# Reading a nanobody's interface with YcgN

The starting design is a 122-residue nanobody (VHH) modelled against the UPF0260 protein YcgN from Gammaproteobacteria.

Target sequence: MADTLMSDTPFWQRKTLDEMTDAEWESLCDGCGQCCLHKLMDEDTDEIYFTNVACRQLNIKTCQCRHYERRFEFEPDCIKLTRENLPDFEWLPMTCAYRLLAEGKPLPTWHPLLTGSKAAMHGERISVRHIAVKESEVRDWQDHILNKPSWAE

Starting nanobody: QVQLAESGGGLVQAGGSLRLSCAASGRTNLLSAMGWFRQAPGKERDFVAGINFLSRSIYYADSVKGRFTITRDNYKNTLYLQMDSLKPEDTAVYYCKGTRFRTPYSDGYDVWGQGTLVTVSS

A model of the two together, with the target as the first chain:
């Protein structure tokens, strides 16, 4: 009975974040692409602004990184979430599995781990597919500053 | 403006160690990341190691994992590269690189130091 119950319980309910394998850890990402949007800094105040401009390595349609394993060579600003630095990322989207699980909350019902694909996540308009523009399309970065980040809603 | 100055290069025997330093000066609050690249004669500049300042994430090229350690001293605005178990293949000019945040008024850009030579002899 206990073995059957354990095999039916998903790893994200059975394990703490620290107990997860690297594969389990990586599978928590819903692929929304929000963390791949560029940020701007005010030179005088150090204030951070969020934009709808996608990193060059992001395929906006799929919300997948073209060079994921070497992403930091191409984009030094790219963020790698780790168990150790996760508390520092209060700006993560409210729907981000890493944030939710760190706070003891369940995965969203549309999460790819629950539905088997990213289709529901895109359908709920979670991903940046609907708002992102390419760096090559930017003329004035100020026009791309978001009035409020998705996690503020 | 941000300026970068490397130091600590030199000649070392295989199996030895060196510690490189990169001092950042100027508007260092605008740096989003710093890292080390190296260029052997006749080759392109290759990534060695980097650190993202927002996430504190650290990255290594496969060829140096387990042998090199990158660290940052925030108070001194200095990036270090501890290089252990050095091999002749590690011989190169090592460059410090900084990446500036983009601002609402300007694109981000890379800043490079002058380079410091590391020679590893057999």
């Amino acid at each position: 009975m206990a073995d059957t119950l354990m095999s039916d319980t998903p790893f994200w309910q059975r394990k703490t974040l620290d107990e997860m394998t690297d594969a389990e850890w990586e599978s928590l990402c819903d692929g929304c692409g929000q963390c791949c949007l560029h940020k701007l800094m005010d030179e005088d105040t150090d204030e951070i602004y969020f934009t709808n401009v996608a990193c060059r390595q992001l395929n906006i349609k799929t919300c997948q990184c073209r060079h994921y394993e070497r992403r930091f060579e191409f984009e030094p600003d790219c963020i790698k979430l780790t168990r150790e630095n996760l508390p520092d990322f209060e700006w993560l989207p409210m729907t981000c599995a890493y944030r939710l699980l760190a706070e003891g909350k369940p995965l969203p019902t549309w999460h790819p781990l629950l539905t088997g694909s990213k289709a529901a996540m895109h359908g709920e308009r979670i991903s940046v597919r609907h708002i992102a523009v390419k760096e090559s399309e930017v003329r004035d970065w100020q026009d791309h500053i978001l009035n409020k980040p998705s996690w503020a809603e | 403006q941000v300026q970068l100055a490397e130091s600590g290069g030199g000649l070392v025997q295989a199996g030895g160690s060196l510690r490189l330093s990169c001092a950042a000066s100027g508007r260092t609050n605008l740096l989003s990341a710093m890292g080390w690249f190296r260029q052997a004669p006749g080759k392109e500049r290759d990534f060695v190691a980097g650190i993202n300042f927002l996430s504190r994430s650290i990255y290594y090229a496969d060829s140096v994992k387990g042998r090199f350690t990158i660290t940052r001293d925030n108070y001194k605005n200095t990036l270090y590269l501890q290089m252990d178990s050095l091999k002749p293949e590690d011989t190169a000019v090592y460059y410090c690189k900084g990446t500036r945040f983009r601002t609402p008024y300007s694109d981000g850009y890379d800043v490079w130091g002058q380079g410091t030579l590391v020679t590893v002899s057999s």

Numbering runs sequentially along each chain, without an antibody scheme. All structures and binding effects here come from computer models, not measurements.

CDR1 sits by the target's acidic E43, D44 and D46. CDR2 lies along target P76 to K80 and reaches N85, D88 and F89. CDR3 runs beside the target strand holding L40 and M41 and touches W141 and Q142. Each design makes swaps in the nanobody and is compared with the parent sequence, the best so far.

## S32→R and D107→L

Where does S32→R with D107→L belong: stronger binder, weaker binder or no change?

Prediction: Weaker binder.

In the parent sequence, S32 in CDR1 hydrogen-bonds to target D77, and D107 in CDR3 to target W141. Arginine is much bulkier than serine, and leucine's side chain cannot hydrogen-bond. The design has no reliable pose, so either explanation is tentative.

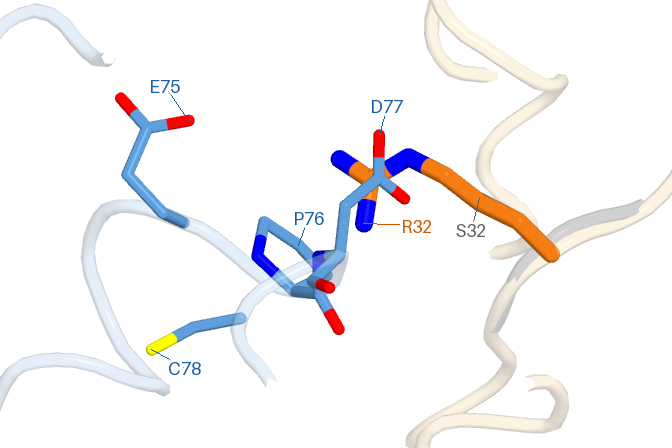
S32→R overlaid on the earlier pose near target P76 and D77, with the old side chain gray, the new one orange and target residues blue. Only one of the repeated predictions is pictured each time, with dashes for its possible hydrogen bonds; a bond that most other predictions lack is treated as absent in the text.

## N29→Y and L54→S

Does N29→Y with L54→S hold the target more firmly than the parent sequence does?

Prediction: No, less firmly.

N29 in CDR1 hydrogen-bonds to target D46, while L54 in CDR2 grazes target F89. The swaps enlarge a small polar partner and remove a hydrophobic one, but the model cannot place the design confidently, leaving the cause open.

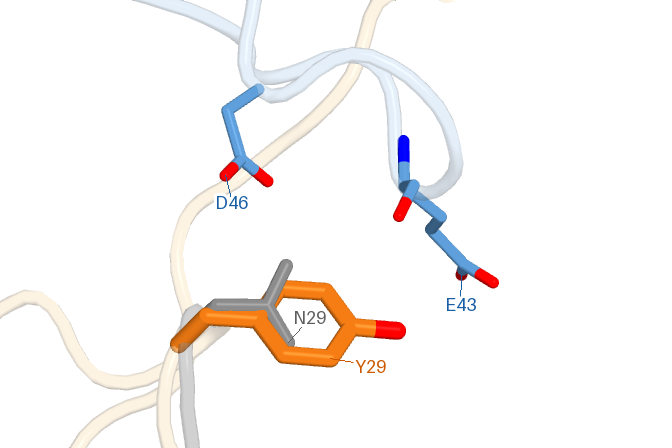
N29→Y overlaid on the earlier pose beside target E43 and D46.

## Y105→H

Suppose we introduce Y105→H: what happens to binding?

Prediction: Binding stays about the same.

Y105 in CDR3 rests against target Q142, and histidine hydrogen-bonds to it instead. The two contacts seem roughly interchangeable, and tyrosine stays.

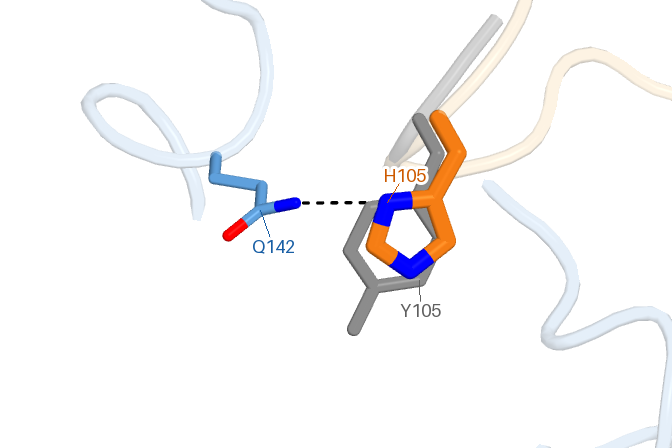
Y105→H beside target Q142.

## S55→I and S57→D

What do S55→I and S57→D do to the interaction?

Prediction: They loosen it.

In CDR2, S55 lies against target I79 and F89, its backbone bonded to target N85, and S57 touches target K80. Isoleucine and aspartate look like natural partners for hydrophobic residues and a lysine, yet no dependable pose emerges. The contacts do not explain why.

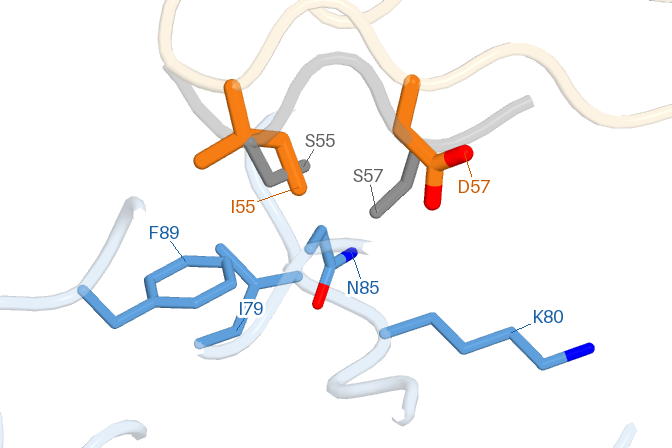
S55→I and S57→D near target I79, K80, N85 and F89.

## T99→W and F101→M

How do T99→W and F101→M affect the thermodynamic favourability of binding?

Prediction: It goes up.

In CDR3, T99 only brushes target P76 and D77, whereas tryptophan packs against target F72 and P76. F101 touches target M41, while flexible methionine also reaches K39, L40 and I48. The wider packing plausibly outweighs lost contacts with target H38, W141 and Q142. Both swaps carry forward, sharing the credit.

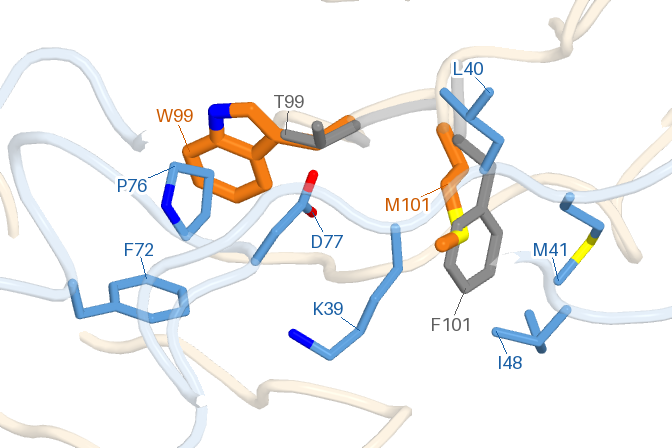
T99→W and F101→M among target L40, M41, I48, F72 and P76.

## R102→V

Is R102→V affinity-enhancing, affinity-reducing or affinity-neutral?

Prediction: Strongly affinity-reducing.

R102 in CDR3 lies against target L40 and W141 and pairs backbone to backbone with target M41. With valine, there is no trustworthy pose. Its short, branched side chain probably cannot replace arginine's long reach.

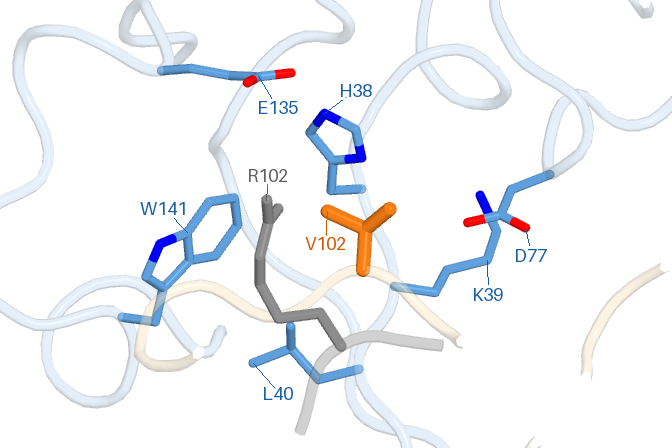
R102→V overlaid on the earlier pose near target L40, E135 and W141.

## S57→T

Which bin takes S57→T: stronger binder, weaker binder or no change?

Prediction: Stronger binder.

S57 now hydrogen-bonds to the backbone of target K80. Threonine only skims target K80, T82 and N85, while nanobody R27 gains packing against target E43. These contacts do not readily explain the gain, but T57 joins the parent sequence.

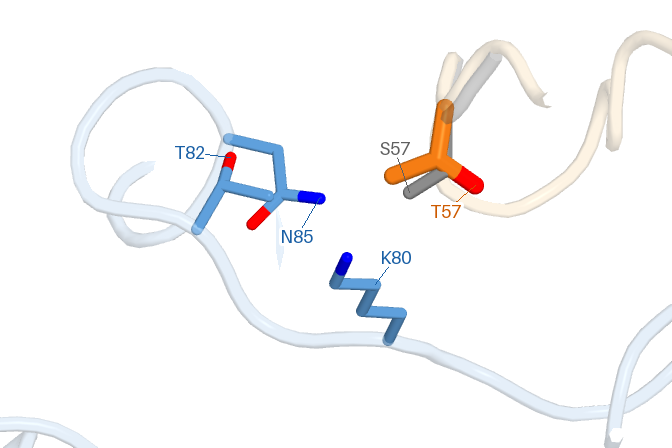
S57→T beside target K80, T82 and N85.

## P104→R

Does P104→R leave the target more firmly bound?

Prediction: No, far less firmly.

P104 in CDR3 nestles among target L40, Y49, Q142 and I145. Arginine keeps Y49 and I145, adding a salt bridge to target D42 and a backbone bond to M41. But it gives up L40 and Q142, and nanobody A33 and W99 lose packing against target P76 and F72, respectively. Proline's compact, rigid ring may matter more than the new polar contacts.

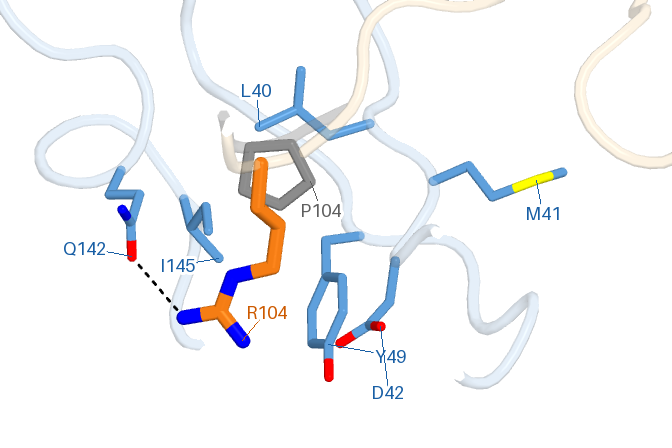
P104→R among target L40, D42, Y49 and I145.

## L30→R and S55→Y

If we introduce L30→R and S55→Y, what happens to binding?

Prediction: Binding increases.

L30 in CDR1 packs against target M41 and E43, while arginine just grazes E43. Tyrosine keeps serine's partners, target I79, F89 and N85, perhaps covering the hydrophobic ones better. Nanobody L54, R100 and M101 gain contacts as R27 and N29 lose some. Both swaps are kept, their separate effects unknown.

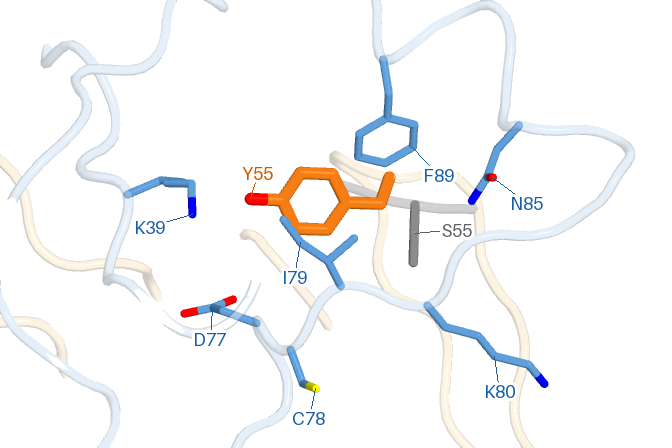
S55→Y beside target I79, N85 and F89.

## R30→F and A33→L

What effect do R30→F and A33→L have on the interaction?

Prediction: They loosen it sharply.

Both CDR1 positions go from glancing contact to packing, F30 against target E43 and L33 against target P76 and D77. However, hydrogen bonds from nanobody S32 to target D77 and nanobody N52 to target P76 disappear. Hydrophobic bulk may be displacing polar partners.

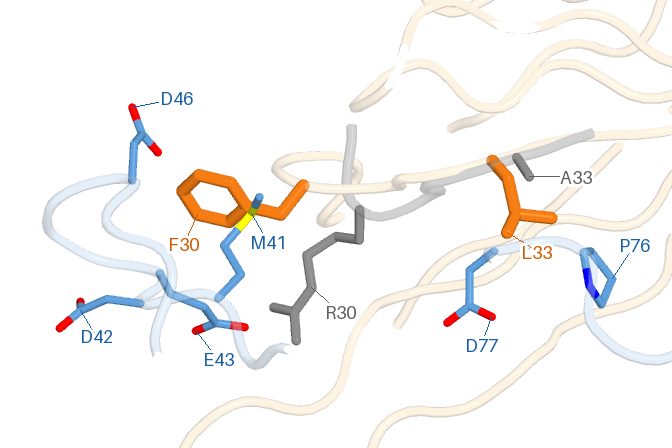
R30→F and A33→L near target E43, P76 and D77.

## A33→S and R56→P

Does binding become more or less favourable with A33→S and R56→P?

Prediction: Less favourable.

Serine adds a hydrogen bond to target D77 that alanine cannot make. In CDR2, proline gives up R56's salt bridge to target D88, and neighbouring Y55 loses its backbone bond to target N85. Lost charge and a constrained backbone are plausible causes, though neither swap is tested alone.

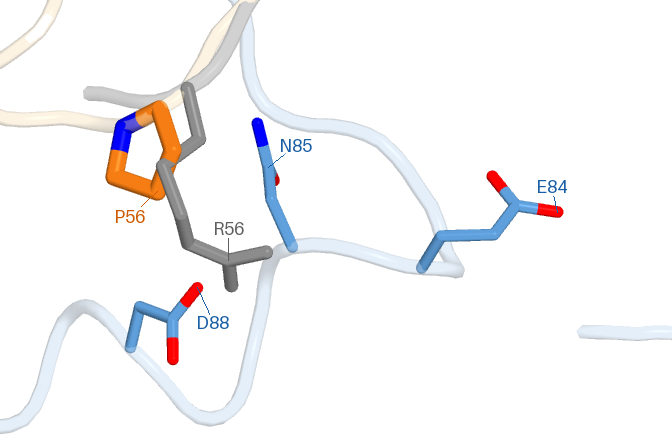
R56→P near target E84, N85 and D88.

## Y55→L and Y59→W

Do Y55→L and Y59→W enhance affinity, reduce it or leave it alone?

Prediction: They greatly reduce it.

These CDR2 tyrosines cover target I79 and F89 (Y55) and target F72 and K80 (Y59). Leucine removes one ring and tryptophan enlarges the other. Shape may be at fault, but without a credible pose that remains a guess.

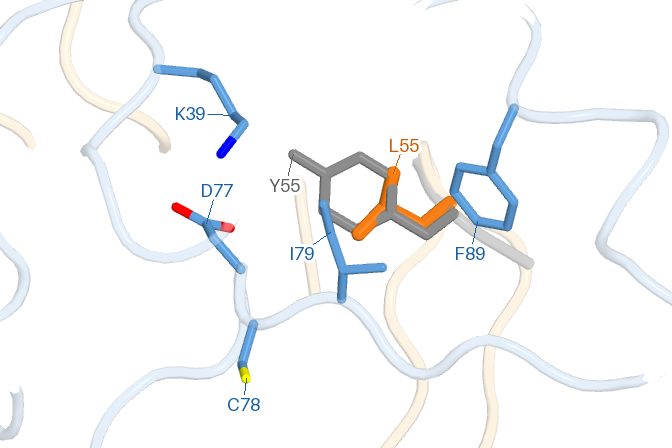
Y55→L near target I79 and F89.

## Y55→S and T57→S

Do Y55→S and T57→S make a stronger binder, a weaker one or no difference?

Prediction: A weaker binder.

The restored serine at 57 hydrogen-bonds to target K80 and N85, where threonine simply packs against K80. S55 keeps target F89 and N85 but loses I79, and nanobody R100 loses its salt bridge to target E43. Added hydrogen bonds apparently do not compensate, consistent with threonine's earlier advantage.

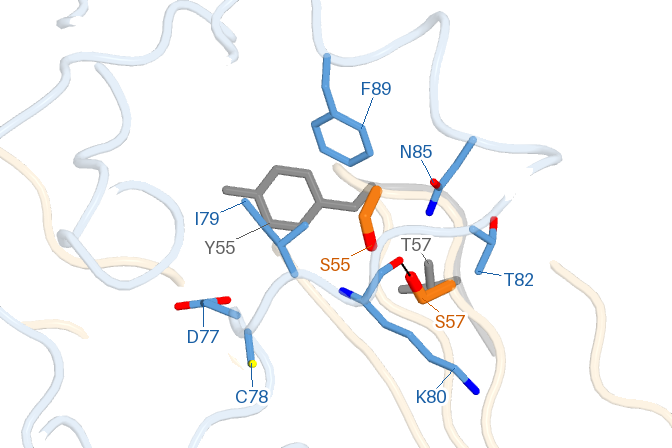
Y55→S and T57→S along target I79, K80, N85 and F89.

## Y59→F and T103→G

Is the target held more firmly after Y59→F and T103→G?

Prediction: Yes, more firmly.

Phenylalanine retains target F72 and K80, suggesting the hydroxyl is dispensable. In CDR3, glycine surrenders T103's packing and hydrogen bond to target E43, only brushing target L40 and M41. Meanwhile, nanobody L54 and R100 settle against target M41, and R30 forms a salt bridge with target D46, though S32 loses target D77. Glycine may make room for this, but the swaps are judged together and both carry forward.

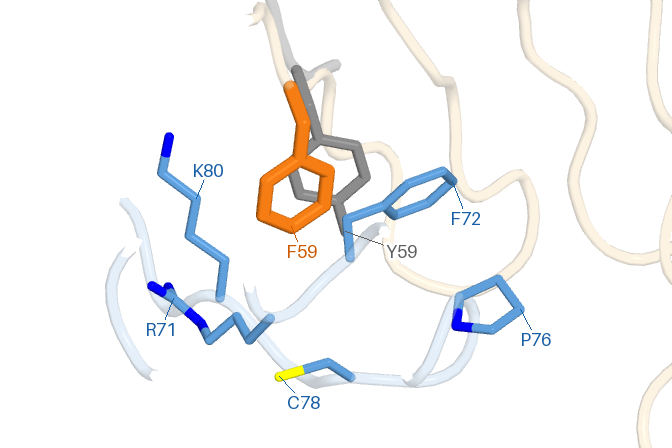
Y59→F beside target F72 and K80.

## T57→M

What happens to binding when we introduce T57→M?

Prediction: Binding decreases.

Methionine extends threonine's contact with target K80 to C78 and I79. Yet nanobody R56 leaves target N85, and P104 loses a backbone bond to target Q142. The longer side chain may shift the fit.

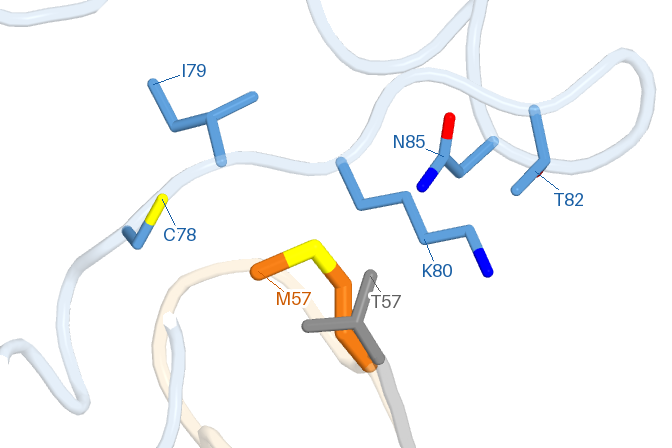
T57→M beside target C78, I79 and K80.

## F59→L and R100→L

How do F59→L and R100→L change the interaction?

Prediction: They loosen it greatly.

L59 still touches target F72 and K80. R100 in CDR3 packs against target M41, bonds to D42's backbone and forms a salt bridge with D46, whereas leucine makes no lasting contact. Nanobody R30 also loses its bonds to target E43 and D46. Removing charge beside this acidic stretch is the likelier cause, though losing the aromatic ring may contribute.

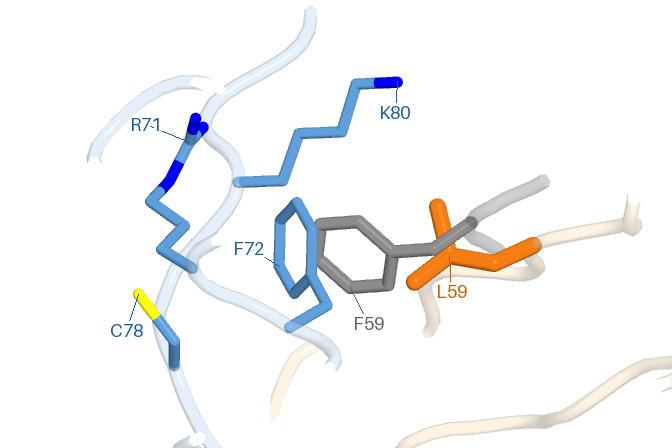
F59→L beside target F72 and K80.

## What YcgN wants from a binder

The best design carries L30→R, S55→Y, S57→T, Y59→F, T99→W, F101→M and T103→G. It has a confidently modelled interface and is predicted to bind far better than the start.

Final nanobody: QVQLAESGGGLVQAGGSLRLSCAASGRTNRLSAMGWFRQAPGKERDFVAGINFLYRTIFYADSVKGRFTITRDNYKNTLYLQMDSLKPEDTAVYYCKGWRMRGPYSDGYDVWGQGTLVTVSS

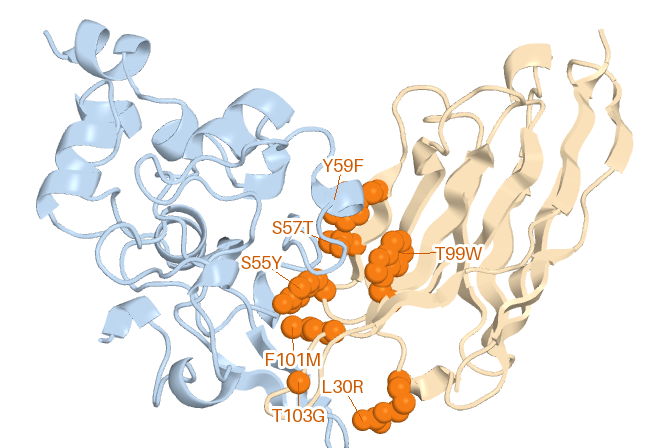
The final complex, with the target pale blue, the nanobody pale orange and side chains changed from the start as orange spheres.

The predictions favor a CDR3 fitted around target L40 and M41, with flexible M101, long R102, tiny G103 and rigid P104. They favor aromatic rings at nanobody 59 and 99 against target F72, and at 55 against target I79 and F89. Arginines suit the acidic patches, with R30 and R100 facing target D46 and R56 facing target D88. Position 57 prefers threonine to serine or methionine, while 105 accepts tyrosine or histidine.

The clearest swaps to avoid are R102→V and P104→R. Paired swaps also caution against removing the arginines at 30, 56 and 100 or adding bulk at 32 and 33. In these models, a new contact is often a poor trade when established ones give way.